# Fitting a nanobody to a tautomerase family protein

One glutamate stands out in a loop of our target, a tautomerase family protein. The starting nanobody surrounds it, offering a salt bridge, a hydrogen bond and close packing. Every structure and binding effect described here comes from computation rather than measurement.

Target sequence: MRLGSHAPDAAWESQSDESEEEKVMPVAEIHVHEGRYDEPRLAKLGEAIQGALEAVLEVPPEDYFRIVHILPSHGFTHTPSFLGLTYSEDFILLKLTFIAGRPKEVRLALLKELNVRIVAATGVSPDDLAVLLHELPGENISFGQGLAQRAHISGGT

Starting nanobody: EVQLVESGGGLVQPGGSLRLSCAASGFTLSDYSVSWVRQAPGKGLEWIGRITYRGDIILNPSLESLVTISRDNSKNTLYLQMNSLRAEDTATYYCARHRKGDPTGFKGIDYWGQGTTVTVSS

Predicted complex (target, then binder):
Amino acid sequence: MRLGSHAPDAAWESQSDESEEEKVMPVAEIHVHEGRYDEPRLAKLGEAIQGALEAVLEVPPEDYFRIVHILPSHGFTHTPSFLGLTYSEDFILLKLTFIAGRPKEVRLALLKELNVRIVAATGVSPDDLAVLLHELPGENISFGQGLAQRAHISGGT
Amino acid sequence: EVQLVESGGGLVQPGGSLRLSCAASGFTLSDYSVSWVRQAPGKGLEWIGRITYRGDIILNPSLESLVTISRDNSKNTLYLQMNSLRAEDTATYYCARHRKGDPTGFKGIDYWGQGTTVTVSS
């Protein structure tokens, strides 16, 4: 058992700068088949993604970057089934890029929450949502001005 | 002074249940996101779940059928209920407070409890 008056050594962090921590700032890229998602359905999908990010990663509601790729059939090809899952024309490939540092289990919780919320919002099959999580160190992203605004956040090794 | 003190650990038989407590002092528990984290002997940290400052509960999916997190604000105390315990649940269990600016990563934790040890053995 760890002994001491404060945090375990494995998780030690300096108190001097903790108030300056910044948000994760996920960037979402949504890939869907042309003709399957009208503007209202895309809005519900975007809201579901944001809701999952707020719930699991505690992203502020005002922080969002979403790109929707509406793709013709020749630009978006996938198997009709994989690993016992069945894919339909409502198939969604979601790529999320965010600053590293979430434990594996938090990332697994995010995958689950995305599925629950997107299914509820859009009526798609739970099988139809594939998610890729892309983690970057804070120094590998610039939100503008040629600066890595989150370079102080350890991307983690 | 901010402190988190876990209690309720001990020896339990496989299949048993146990409730752990995390008493917070020096801050209001409901103003912060707070996690339960465990460390099995010789292993790394495993996140169990978190209650957010808004009161939402997010759980490790592999444990969600076995654990429940709750908070009693009048006692400034966080709870972890564990059921159907297995030998692999043997670990030291910590509660951990997240900084408001980085509430979801291990590096965003500014205060840890000392931990309470749970041993699951027949």

Residues are numbered sequentially along each chain, not by an antibody scheme. The glutamate is target Glu58, which pairs with binder Arg50 and hydrogen-bonds to binder Ser33. The nanobody's third binding loop, CDR3, covers target Arg102 and Pro103, while its framework lies along the target helix carrying Glu105 and Lys112. Each round mutates the best design so far, called the baseline.

Round 1. When Arg54Lys is introduced in the second binding loop, CDR2, the predicted complex is far weaker. Binder Arg54 has no steady partner in the starting complex, yet the lysine variant cannot be placed reliably on the target. The contacts do not explain why, but keeping the positive charge is evidently not enough.

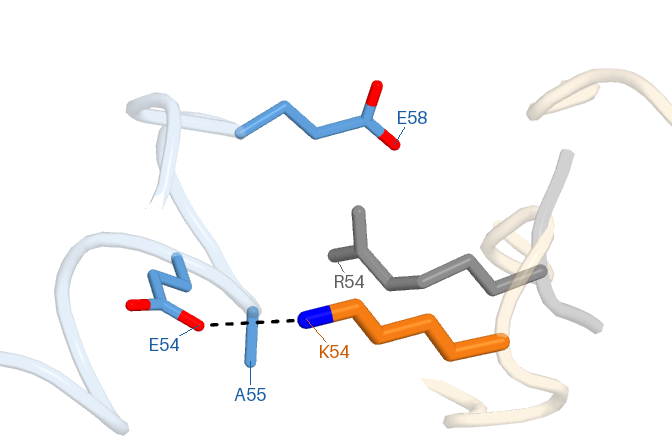
Arg54Lys near target Glu54, Ala55 and Glu58, with the old side chain gray, the new one orange and target residues blue. In every panel, a dashed line is a polar contact in that particular model; a bond that most other predictions lack is treated as absent in the text.

Round 2. Against the target, the Arg54His variant is predicted to perform far worse than the baseline. A shorter, mostly neutral ring at the same CDR2 position also leaves the binding arrangement uncertain. Arginine's reach or its hydrogen-bonding tip may matter, and it stays.

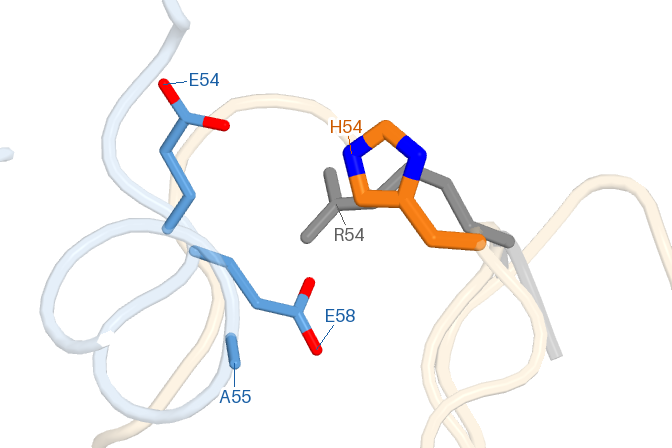
Arg54His, shown with target Glu54, Ala55 and Glu58.

Round 3. Introducing Gly101Asp into CDR3 raises the binder's predicted affinity. The glycine only grazes target Glu22 and Lys23, whereas the aspartate rests against Glu22 despite their shared negative charge. The nanobody also shifts, and its Thr104 gains a hydrogen bond to target Arg102, which may outweigh the repulsion. Asp101 joins the baseline.

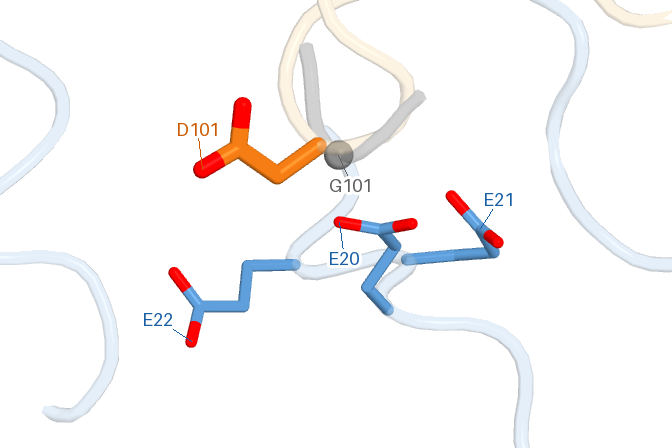
Gly101Asp beside target Glu20, Glu21 and Glu22, with the old binder overlaid on the new pose.

Round 4. The binder bearing Lys100His/Pro103Asn, both in CDR3, is expected to engage the target less tightly than the baseline does. Binder position 100 skims target Glu21 before and after. Asn103 keeps the proline's contact with target Glu58 and adds a hydrogen bond to Glu21. Losing proline's rigidity could cost more than that bond repays, but the two mutations cannot be separated. Neither is kept.

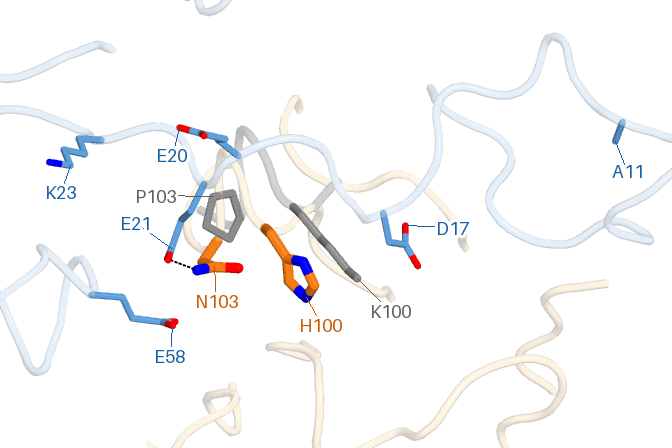
Lys100His/Pro103Asn among target residues including Glu20, Glu21, Lys23 and Glu58.

Round 5. With Thr104Val in CDR3, the modelled complex is much weaker. The threonine sits against target Leu57 and hydrogen-bonds to target Arg102. Valine is nearly the same shape, with a methyl in place of the hydroxyl, yet no convincing bound arrangement emerges. The hydroxyl's bond is the likely missing piece.

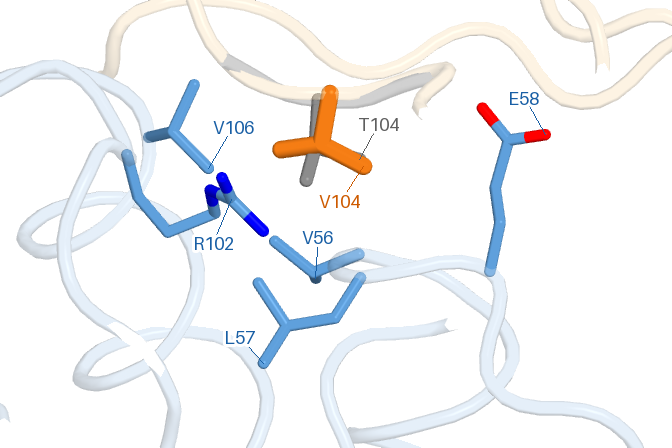
Thr104Val overlaid on the earlier design's pose, near target Leu57, Glu58 and Arg102.

Round 6. The Gly105Ser variant is predicted to outperform the baseline. This CDR3 glycine lightly brushes target Gly101, Arg102 and Pro103, and serine settles against Gly101. A target glycine leaves its backbone accessible, so a small side chain plausibly fills spare room beside it. Ser105 is carried forward with Asp101.

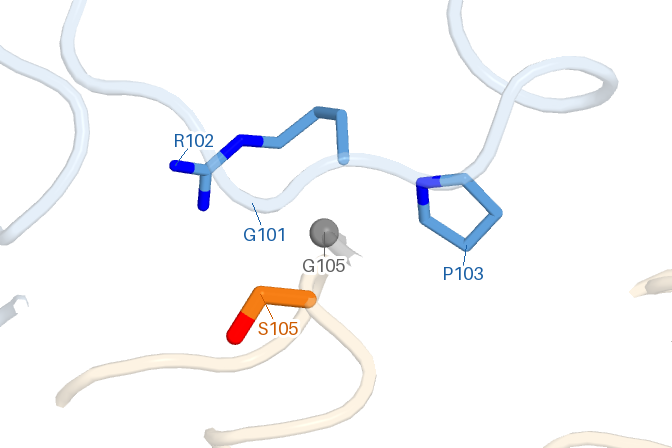
Gly105Ser alongside target Gly101, Arg102 and Pro103.

Round 7. Introducing Asp101Tyr/Lys107Asp into CDR3 sharply lowers the computed affinity. In the current baseline, binder Asp101 lies against target Glu20, as does the tyrosine replacing it. Binder Lys107 faintly touches the target's tail, Ser154 to Thr157, while aspartate finds no lasting partner. The nanobody shifts, and its framework loses the packing of Glu46 against target Glu105 and of Trp47 against target Pro103. Those losses may explain the drop, though either mutation could be responsible.

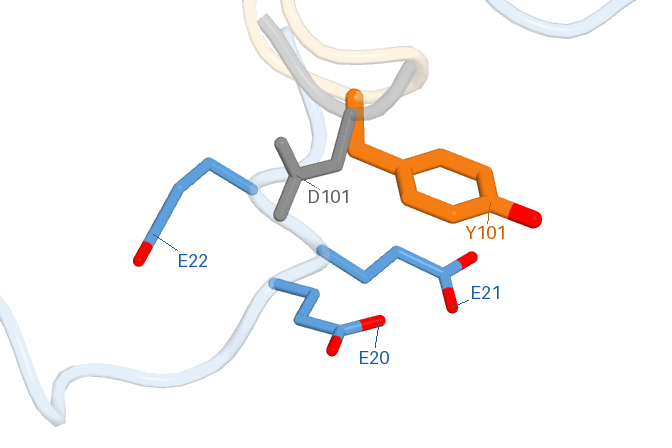
Asp101Tyr near target Glu20, Glu21 and Glu22, with the old binder overlaid on the new pose.

Round 8. The binder bearing Tyr53Phe/Arg99Tyr is predicted to hold the target far less tightly than the baseline does. Tyr53, in CDR2, makes only glancing contact with target Glu58. Arg99, in CDR3, forms a salt bridge with target Glu20, although it also lies near the target's positive Lys23. The pair of mutations removes a hydroxyl and a charge, and the variant has no dependable placement. The lost bridge is one possible cause.

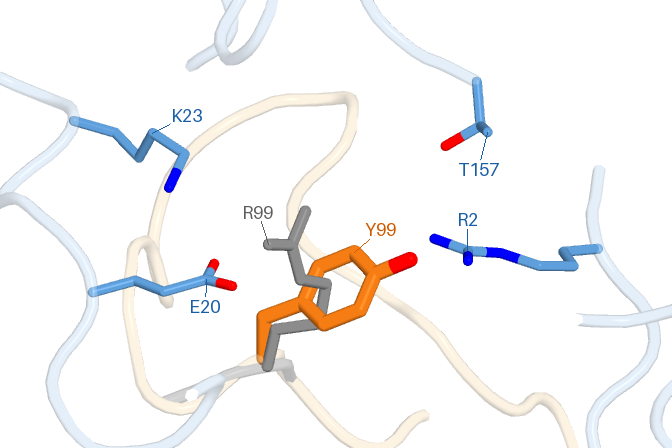
Arg99Tyr overlaid on the earlier design's pose, with target Arg2, Glu20, Lys23 and Thr157.

Round 9. When Arg54Tyr/Arg99Glu is introduced, the computed complex is far weaker. In this baseline, binder Arg54 hydrogen-bonds to the backbone of target Glu54, and binder Arg99 pairs with target Glu20. With both replaced, it is unclear where the nanobody sits. A glutamate at 99 could repel Glu20, but this round cannot divide the blame.

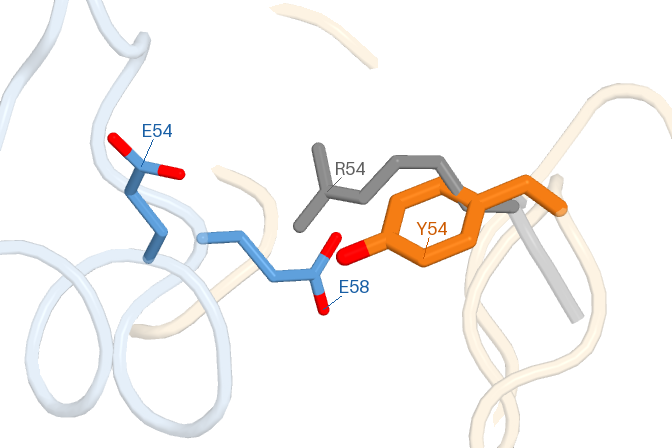
Arg54Tyr overlaid on the earlier design's pose, beside target Glu54 and Glu58.

Round 10. Against the target, the Asp56Asn variant is expected to perform about on par with the baseline. The mutation removes a negative charge from CDR2 while preserving size. Neither side chain makes sustained contact with the target, which fits the neutral result. The baseline stays as it is.

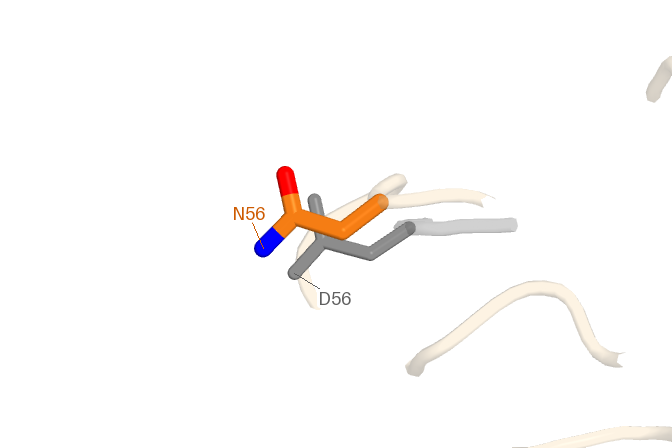
Asp56Asn, with no target residue close enough to be drawn.

Round 11. Introducing Ile58Val/Asp102Tyr lowers the binder's predicted affinity. In CDR2, valine keeps isoleucine's hydrophobic contact with target Val56. In CDR3, Asp102 leans on target Lys23 and forms a salt bridge with target Arg102, whereas tyrosine lies against target Glu22. Binder Arg99 gains a salt bridge to target Glu18, but binder Trp47 and Asp101 lose their packing against target Pro103 and Glu20, respectively. Giving up the Arg102 bridge is a plausible cost, and the pair is dropped.

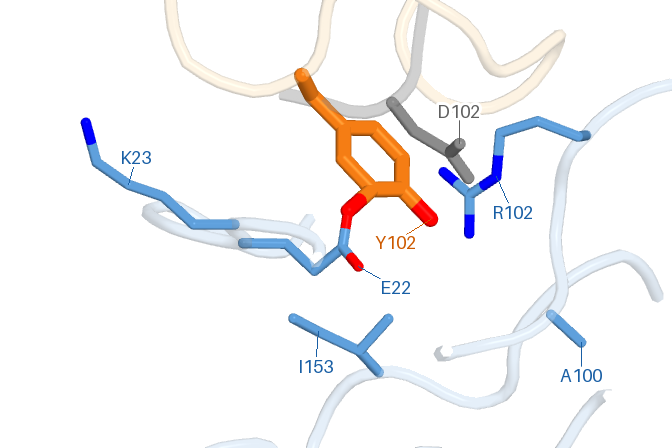
Asp102Tyr among target residues including Glu22, Lys23 and Arg102.

Round 12. The binder bearing Phe106Met is modelled as engaging the target much less tightly than the baseline does. Both side chains reach from CDR3 to target Pro103, but with methionine, binder Glu46 no longer rests against target Glu105. Aromatic rings stack well on proline, and a flexible chain may be a poorer support for the surrounding interface.

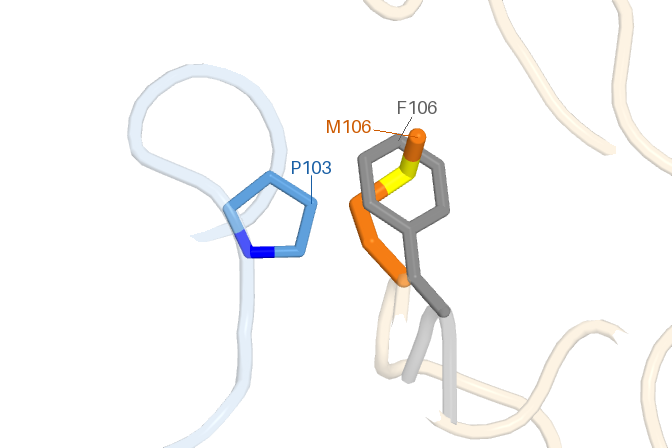
Phe106Met next to target Pro103.

Round 13. When Arg54Tyr is introduced alone, the predicted complex is far weaker. The arginine that bonds to the backbone of target Glu54 is gone, and no trustworthy binding arrangement remains. This mutation is therefore enough to produce a drop like that of round 9, which leaves the effect of Arg99Glu unknown.

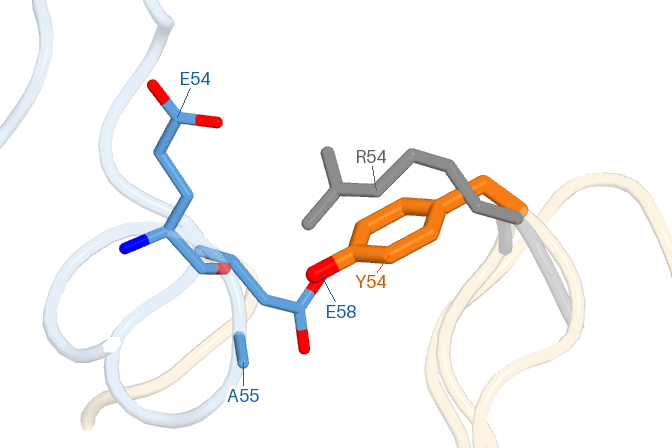
Arg54Tyr overlaid on the earlier design's pose, with target Glu54, Ala55 and Glu58.

Round 14. The Asp56Asn/Ile58Val variant is predicted to perform better than the baseline. In CDR2, position 56 still has no steady partner and position 58 still meets target Val56, while in CDR3, Asp101 gains contact with target Lys23. Since Asp56Asn alone makes little difference, the smaller valine may help the nanobody settle, either by itself or together with the asparagine. Both mutations are kept.

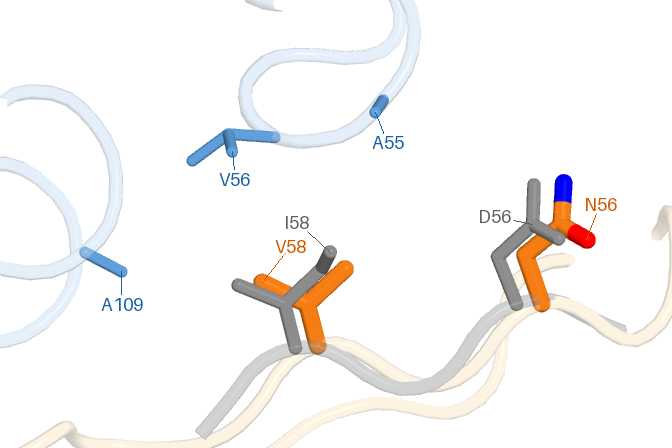
Asp56Asn/Ile58Val, shown with target Ala55, Val56 and Ala109.

Round 15. Introducing Ser105Arg into CDR3 greatly lowers the expected affinity. Serine fits against target Gly101, but the arginine variant cannot be positioned with confidence. A long, positive side chain probably suits neither the available space nor the charge of nearby target Arg102.

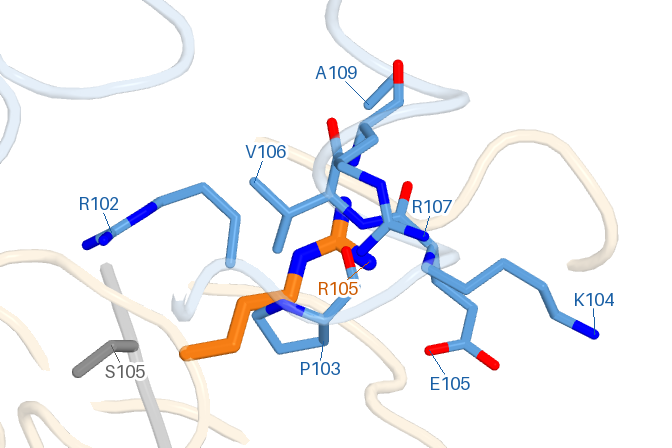
Ser105Arg overlaid on the earlier design's pose, near target residues including Arg102, Pro103, Lys104 and Glu105.

The best design overall comes from round 14 and carries Asp56Asn/Ile58Val/Gly101Asp/Gly105Ser. It is predicted to bind far better than the starting nanobody, with moderate confidence in the modelled interface.

Final nanobody: EVQLVESGGGLVQPGGSLRLSCAASGFTLSDYSVSWVRQAPGKGLEWIGRITYRGNIVLNPSLESLVTISRDNSKNTLYLQMNSLRAEDTATYYCARHRKDDPTSFKGIDYWGQGTTVTVSS

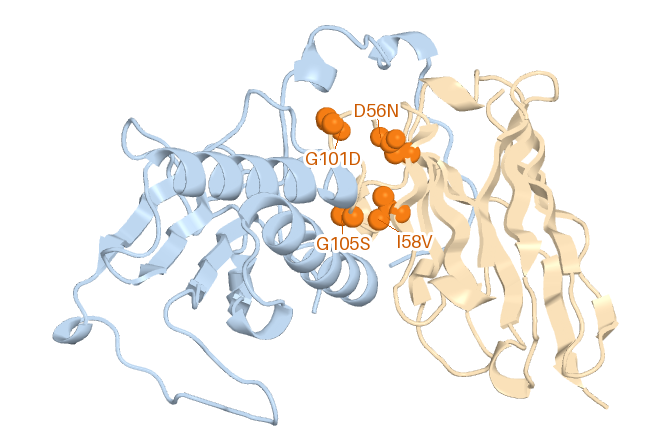
The whole final complex, with the target pale blue, the binder pale orange and the side chains that differ from the start as orange spheres.

So what does this target want? The predictions favor a binder that answers its charged loops with well-placed polar groups. Binder Ser33 and Arg50 hold target Glu58, while an aspartate at 102 and a threonine at 104 hold target Arg102. Another aspartate at binder position 101 forms a salt bridge with target Lys23 in the final complex.

For packing, they favor an aromatic ring at binder position 106 against target Pro103, a small serine at 105 against target Gly101, and a compact valine at 58 against target Val56, accompanied by asparagine at 56. The framework contributes too, although it is never mutated here: its Trp47, Asn60 and Pro61 line the target helix, and its Glu64 pairs with target Lys112.

The predictions argue against replacing binder Arg54, even with lysine, and against removing the hydroxyl at 104, trading the ring at 106 for a flexible chain, or putting a bulky positive residue at 105. Keeping binder Arg99, Asp102 and Pro103 also looks prudent, though that evidence comes only from paired mutations.